# Designing a nanobody against an Lrp/AsnC regulator

The surface this nanobody covers is a patch of helix, loop and strand on a bacterial Lrp/AsnC family transcriptional regulator, where acidic side chains lie among lysines and hydrophobic residues.

Target sequence: MSAKAYILIEGAAGTVPSILKKVKEVDGVLTAHAVTGQYDVIALVEADDVNAVGKVSYSKIQMIEGVIRTITCNVVELD

Starting nanobody (VHH) sequence: EVQLVESGGGLVQPGGSLRLSCAASGFTLKFRFMSWVRQAPGKGLEWIGRISGNGRTDYNPSLKSLVTISRDNSKNTLYLQMNSLRAEDTATYYCARRSEGDIGPGIEALAYWGQGTTVTVSS

Computed backbone of the complex, before any changes:
């Protein structure tokens, strides 16, 4: 019925706290955390389908100041 | 077309309780922040609170003990439960939604409003 994905977010230097605060305001974002490693914020997103998940990244998260790029990792249910 | 229709208002005695409903059409409530706002006679708009797509709520601190926001996604309906009502809670109550893509948390971000339902707290 719905689709879930982890969206990996790269942010410009100094913008991670602001990005995290704003990502948590995006419709469809279930949780979000600042992380170490290659990416800066990881968000778990739920939407009506895979295309809607993609739009959360391109149409909403990328409008946040400081976001450089995102990668969408769709959840696969292996049961 | 986005529509929001509030109902459940009326006359209630001080100390009483009331549950307001907001029926949404033209969009799905699931996944969206939805807000309640009120306006007392002769006063400005007062933000009550909001509920996120995953059910997390944020409330105006001054009203937090009096209100609970919930929703039923199967009915596409938003609710406001109010308890221990006082005369000062007399107001028109609105449900509201942000425009597409807006991520602002406050009243200024709200683009779609219902007509409101009036609650009168009087003995």

Numbering is sequential along each chain and follows no antibody scheme. The target's patch includes K22, K24, E25 and K60 in helices, V26 through V29 and D48 in loops, and L30, E46 and A47 in strands.

All structures and binding changes are computational predictions, unconfirmed by measurement. Each variant is made from, and compared with, the best design so far, called the template.

## F33Y

Problem: The binder's F33, in CDR1, rests against target E25 and makes a backbone hydrogen bond to D27. What happens with tyrosine here?

Solution: Predicted binding is essentially unchanged, and F33 stays. Y33 keeps those contacts and adds a hydrogen bond to the backbone of target K24, which may only repay the cost of taking its hydroxyl out of water.

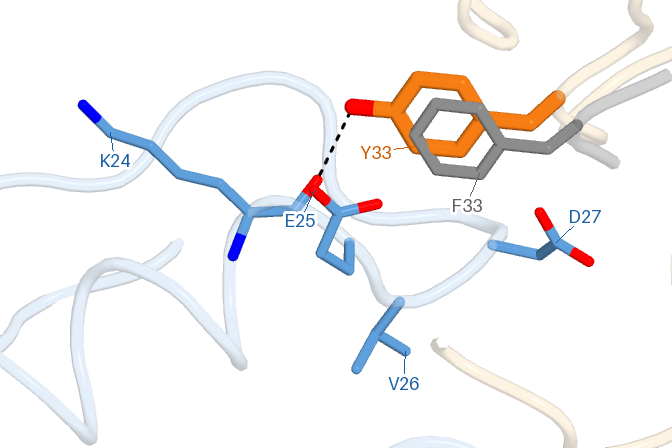
F33Y is shown with the old side chain in gray, the new one in orange and target K24, E25, V26 and D27 in blue. Here and below, any dashes link polar atoms that lie close in one sampled model; the discussion ignores those that don't recur across predictions.

## R98K

Problem: In CDR3, R98 forms salt bridges with target E25 and D27 and hydrogen-bonds to the E25 backbone. How does lysine compare?

Solution: R98K is predicted to weaken binding and is dropped. The variant cannot be placed reliably on the target. Lysine keeps the charge, so arginine's broad guanidinium group, able to engage several acceptors at once, probably matters.

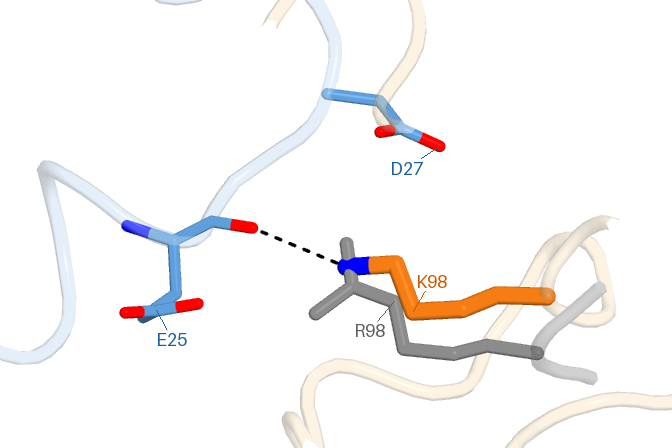
R98K appears beside target E25 and D27.

## R50N

Problem: R50, in CDR2, forms a salt bridge with target E25. What does asparagine do in its place?

Solution: Predicted binding is weaker, so R50 remains. The new contacts are uncertain, but a short, neutral amide cannot reproduce the ion pair.

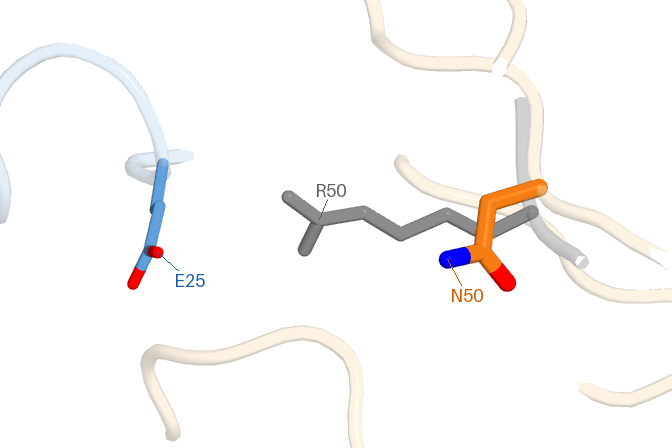
R50N is drawn with target E25.

## R50S

Problem: Serine now replaces the same binder arginine, the partner of target E25. How does this variant fare?

Solution: It scores below the template and is set aside. No dependable arrangement emerges, though serine, like asparagine, presumably lacks the reach and charge that E25 favors.

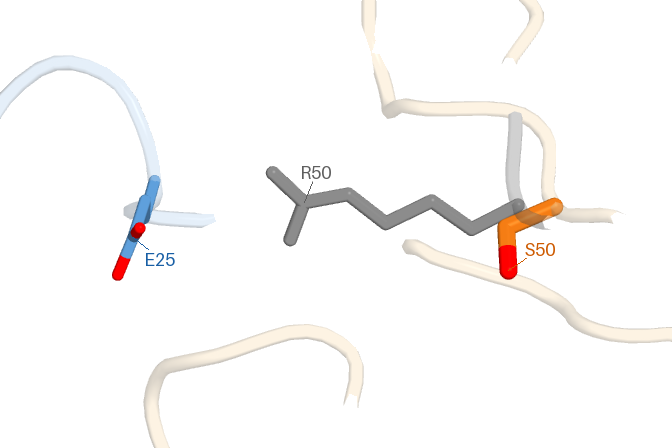
R50S is shown near target E25.

## F31A and R32Y

Problem: In CDR1, F31 lies against target E46, A47 and D48 and shares a backbone hydrogen bond with G28, while R32 forms a salt bridge with target D27. What follows from F31A and R32Y together?

Solution: The pair is expected to reduce affinity and is not kept. Its placement is unclear. Removing the broad F31 ring could cost packing, but this variant cannot separate the substitutions.

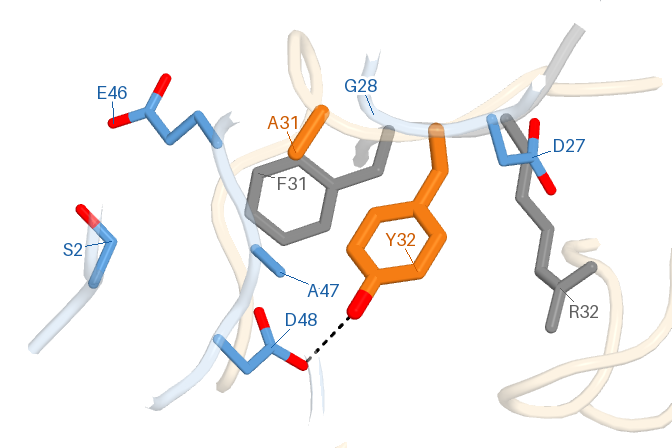
F31A and R32Y appear with target D27, G28, E46, A47 and D48.

## F33Q

Problem: The binder's F33 ring lies against target E25. What is the effect of glutamine here?

Solution: F33Q is predicted to weaken binding, and the template stands. Its contacts are unresolved; a flexible polar chain may cover E25 less well than a flat ring.

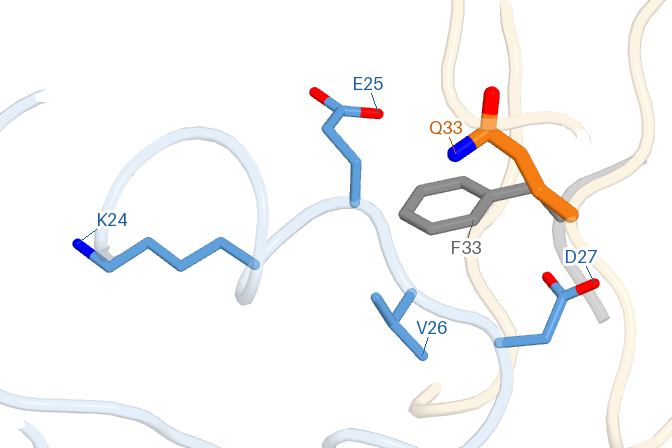
F33Q, laid onto the template's pose, is shown with target K24, E25, V26 and D27.

## K30H and F33K

Problem: The binder's K30, in CDR1, only grazes target E46, while F33 contacts target E25 and D27. How do histidine at 30 and lysine at 33 perform?

Solution: Predicted binding is weaker, and neither is retained. The complex is not modelled with confidence. Losing the ring is a plausible cause, as with F33Q, although K30H may contribute.

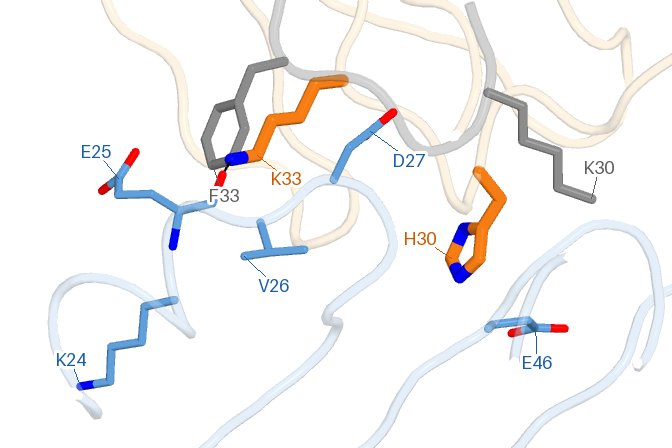
K30H and F33K are drawn with target K24, E25, V26, D27 and E46.

## R32Y

Problem: The binder's R32 both leans on target D27 and pairs with its charge. What does R32Y do alone?

Solution: It is predicted to strengthen binding and enters the template. Y32 still lies against D27, without the salt bridge. A rigid ring may pack there at less cost than flexible arginine, while binder R98 still offers a countercharge. This also points to F31A as the liability in the earlier pair.

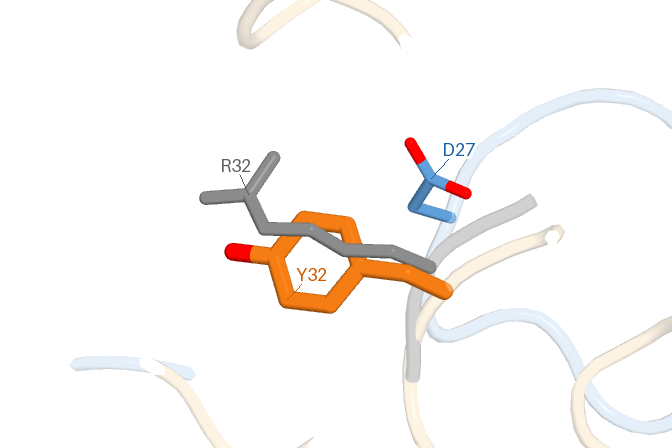
R32Y appears beside target D27.

## G53F

Problem: G53, in CDR2, makes only glancing contact with target L30. What happens when it becomes phenylalanine?

Solution: The variant scores far below the template and is discarded. No reliable binding geometry emerges. With the loop as it stands, the ring may not fit, or glycine's backbone freedom may be missed.

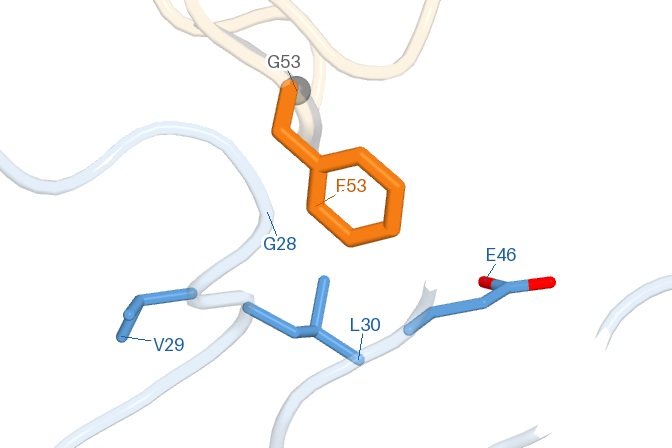
G53F is shown with target G28, V29, L30 and E46.

## R50S in the Y32 template

Problem: With Y32 in place, serine is tried for the binder's R50, the salt-bridge partner of target E25. What is the result?

Solution: Predicted binding is much weaker, and R50 stays. The contacts are again uncertain, but every replacement tried here removes the positive charge, suggesting that the ion pair matters.

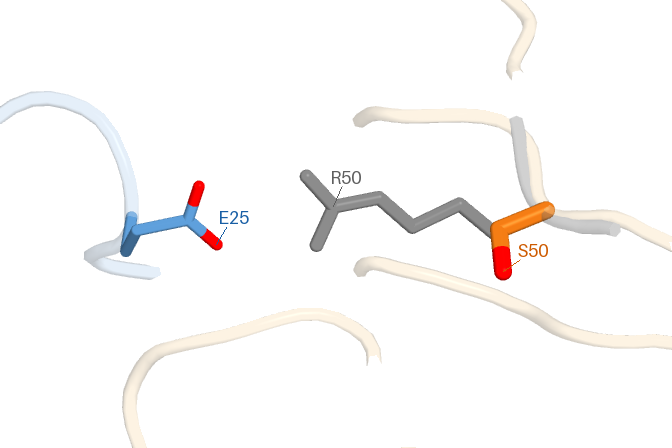
R50S, superimposed on the template's pose, appears with target E25.

## S52A and G53F

Problem: In CDR2, S52 has no consistent target contact and G53 just brushes target L30. How do alanine at 52 and phenylalanine at 53 fare together?

Solution: They are expected to enhance affinity greatly, and both join the template. F53 spreads over target G28, V29, L30 and E46, while binder N54 loses its hydrogen bond to the L30 backbone. A52 makes no lasting contact, yet it is the only difference from the unfavorable G53F variant. It may let the loop present the ring properly, though its effect without F53 is untested.

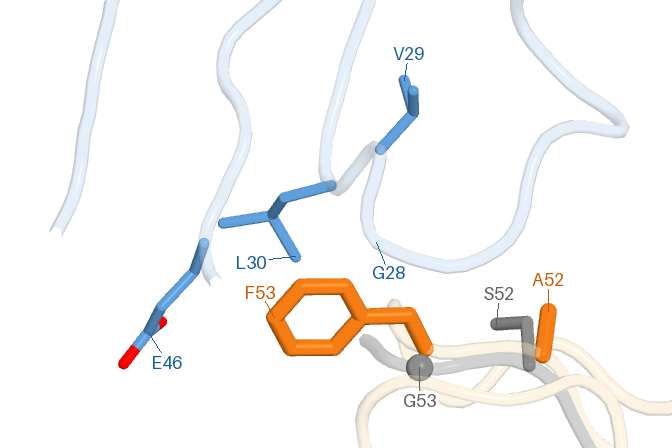
S52A and G53F are drawn with target G28, V29, L30 and E46.

## F31Y and F53G

Problem: The binder's F31 ring meets target E46, A47 and D48, and its F53 covers target G28 through L30 and E46. What if they become tyrosine and glycine, respectively?

Solution: This is predicted to weaken binding sharply, so the template holds. Y31 preserves the F31 contacts, whereas G53 scarcely reaches L30. Lost packing at 53 seems the likelier cause, even though binder N54 regains its hydrogen bond.

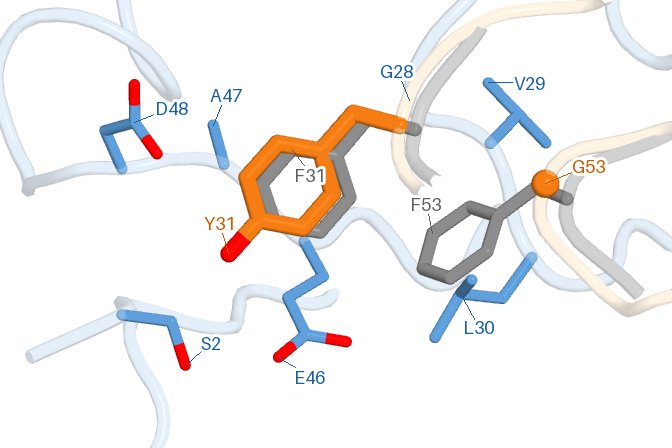
F31Y and F53G appear with target G28, V29, L30, E46, A47 and D48.

## F53W and G101S

Problem: The binder's F53 sits on the patch around target L30, and G101, in CDR3, lightly touches target K60. What do tryptophan at 53 and serine at 101 bring?

Solution: Predicted binding is far weaker, and both are dropped. The variant has no trustworthy placement. Tryptophan may be too bulky, or serine may distort CDR3; neither is tested alone.

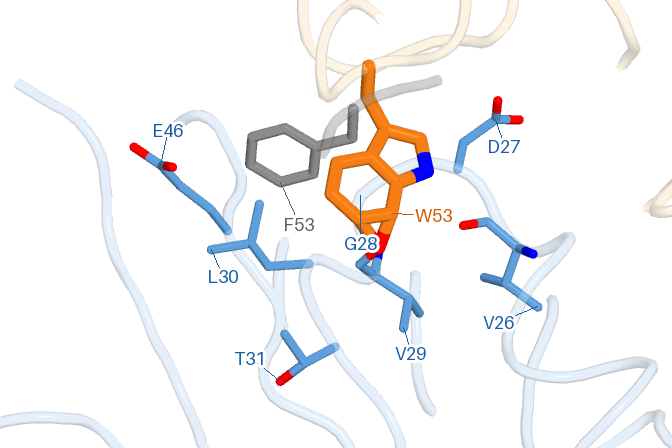
F53W is shown with target V26 through T31 and E46.

## F31Y

Problem: The binder's F31, against target E46, A47 and D48, now becomes tyrosine with no other substitution. How does it compare?

Solution: It scores about level with the template, which keeps F31. The packing and the backbone hydrogen bond with target G28 persist, so the hydroxyl seems to add little. That implicates F53G in the earlier F31Y and F53G result.

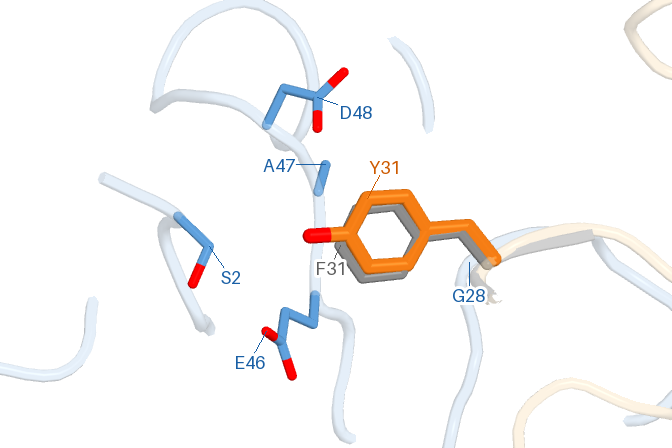
F31Y is drawn with target S2, G28, E46, A47 and D48.

## G104D

Problem: G104, in CDR3, has no sustained contact with the target. What does aspartate do here?

Solution: G104D is expected to enhance affinity and is carried forward. D104 makes no steady contact either, but binder E100 now settles against target K60. The effect is probably indirect, perhaps because replacing glycine restricts CDR3 to a suitable shape.

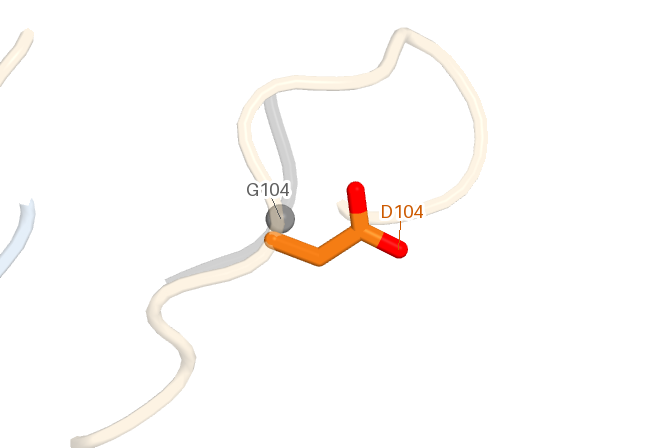
G104D is shown with no target residue near enough to draw.

## F53Y and I103W

Problem: The binder's F53 covers target G28, V29, L30 and E46, and I103, in CDR3, nestles against target K22, E25 and V26. What comes of F53Y with I103W?

Solution: The pair is expected to reduce affinity greatly and is not adopted. Y53 gains a hydrogen bond to E46 but leaves V29. W103 keeps E25 and V26 but trades K22 for target K60 and I64, and binder E100 loses its K60 contact. The indole may displace E100, or the hydroxyl may shift the ring at 53; the effects cannot be separated.

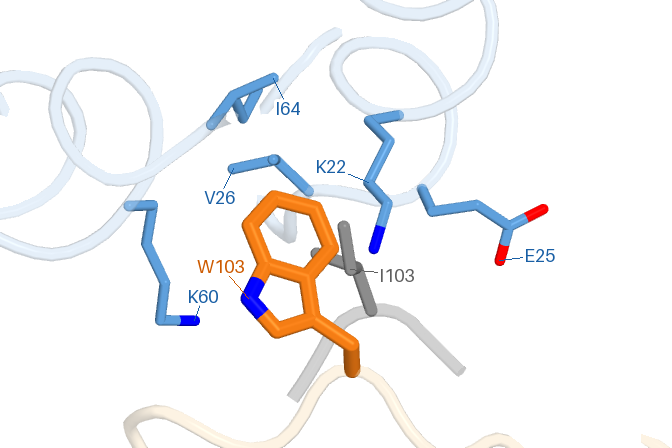
I103W appears with target K22, E25, V26, K60 and I64.

## F31Y in the D104 template

Problem: With D104 present, the binder's F31 still contacts target G28, E46, A47 and D48. What does tyrosine do in this setting?

Solution: Predicted binding is about the same, and F31 remains. Y31 reproduces those contacts, again suggesting that the shared ring does the work.

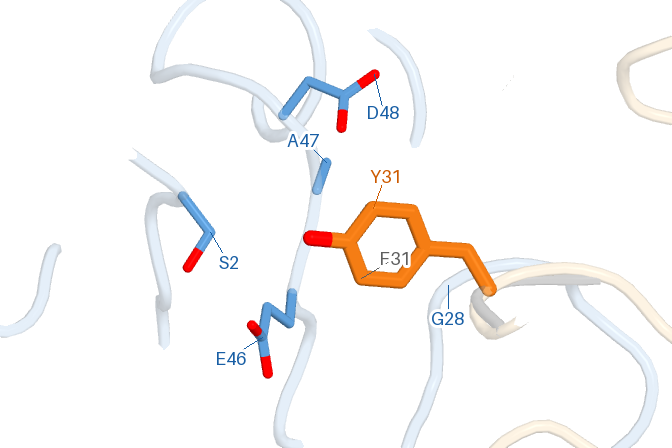
F31Y is shown beside target S2, G28, E46, A47 and D48.

## F31Y and Y32H

Problem: In CDR1, F31 lies along target E46 through D48 and Y32 rests on target D27. How does F31Y fare with histidine at 32?

Solution: The variant scores below the template and is not kept. H32 still meets D27. Y31 leaves D48 and hydrogen-bonds to the backbone of target A47, while binder E100 loses contact with target K60. Since F31Y alone is neutral, Y32H is the likely cause, at least in this pairing; its smaller ring may support CDR1 less well.

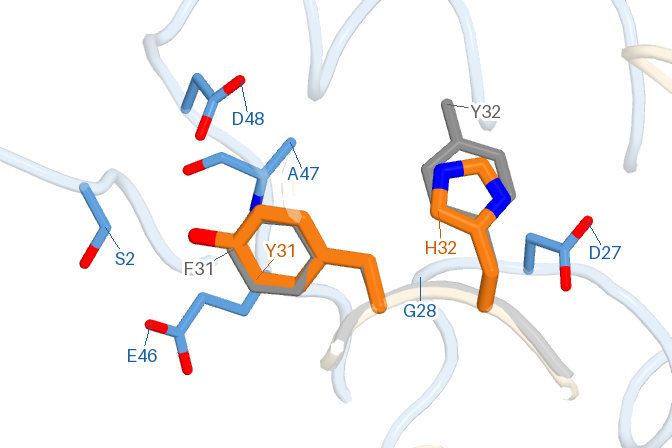
F31Y and Y32H are drawn with target D27, G28, E46, A47 and D48.

## The design with R32Y, S52A, G53F and G104D

The best design carries these four substitutions. Its predicted binding is far stronger than that of the starting nanobody, and its interface is modelled with confidence.

Final sequence: EVQLVESGGGLVQPGGSLRLSCAASGFTLKFYFMSWVRQAPGKGLEWIGRIAFNGRTDYNPSLKSLVTISRDNSKNTLYLQMNSLRAEDTATYYCARRSEGDIDPGIEALAYWGQGTTVTVSS

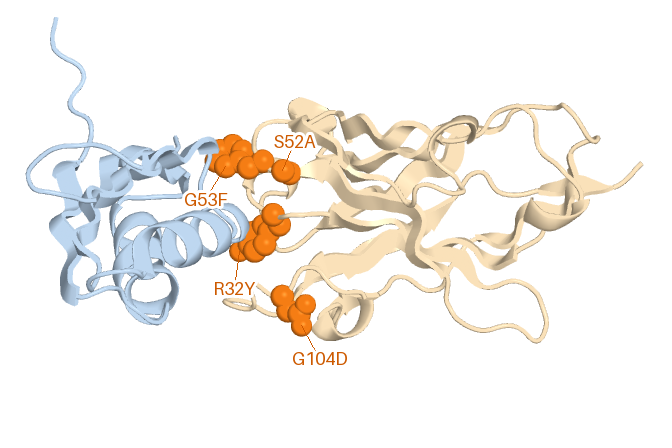
The whole final complex shows the target in pale blue and the binder in pale orange, with side chains that differ from the start as orange spheres.

## What this target wants from a binder

The predictions favor arginine at binder positions 50 and 98, both pairing with target E25 and R98 also with D27. Around this charged center they favor aromatic rings: phenylalanine or tyrosine at 31, against target E46 through D48, and at 33, against E25; tyrosine at 32, against D27; and phenylalanine at 53, over G28 through L30, provided alanine occupies 52.

In CDR3, the favored design keeps I103 against target K22, E25 and V26, and has aspartate at 104, which may help E100 form its salt bridge with target K60. Binder T28 also hydrogen-bonds to target D48, though that position is never varied.

The predictions argue against replacing either arginine, removing the rings, or introducing F53 beside S52. Larger rings at 53 and 103 also warrant caution, although they are tried only in pairs of substitutions. An added hydrogen bond does not by itself ensure stronger predicted binding on this surface.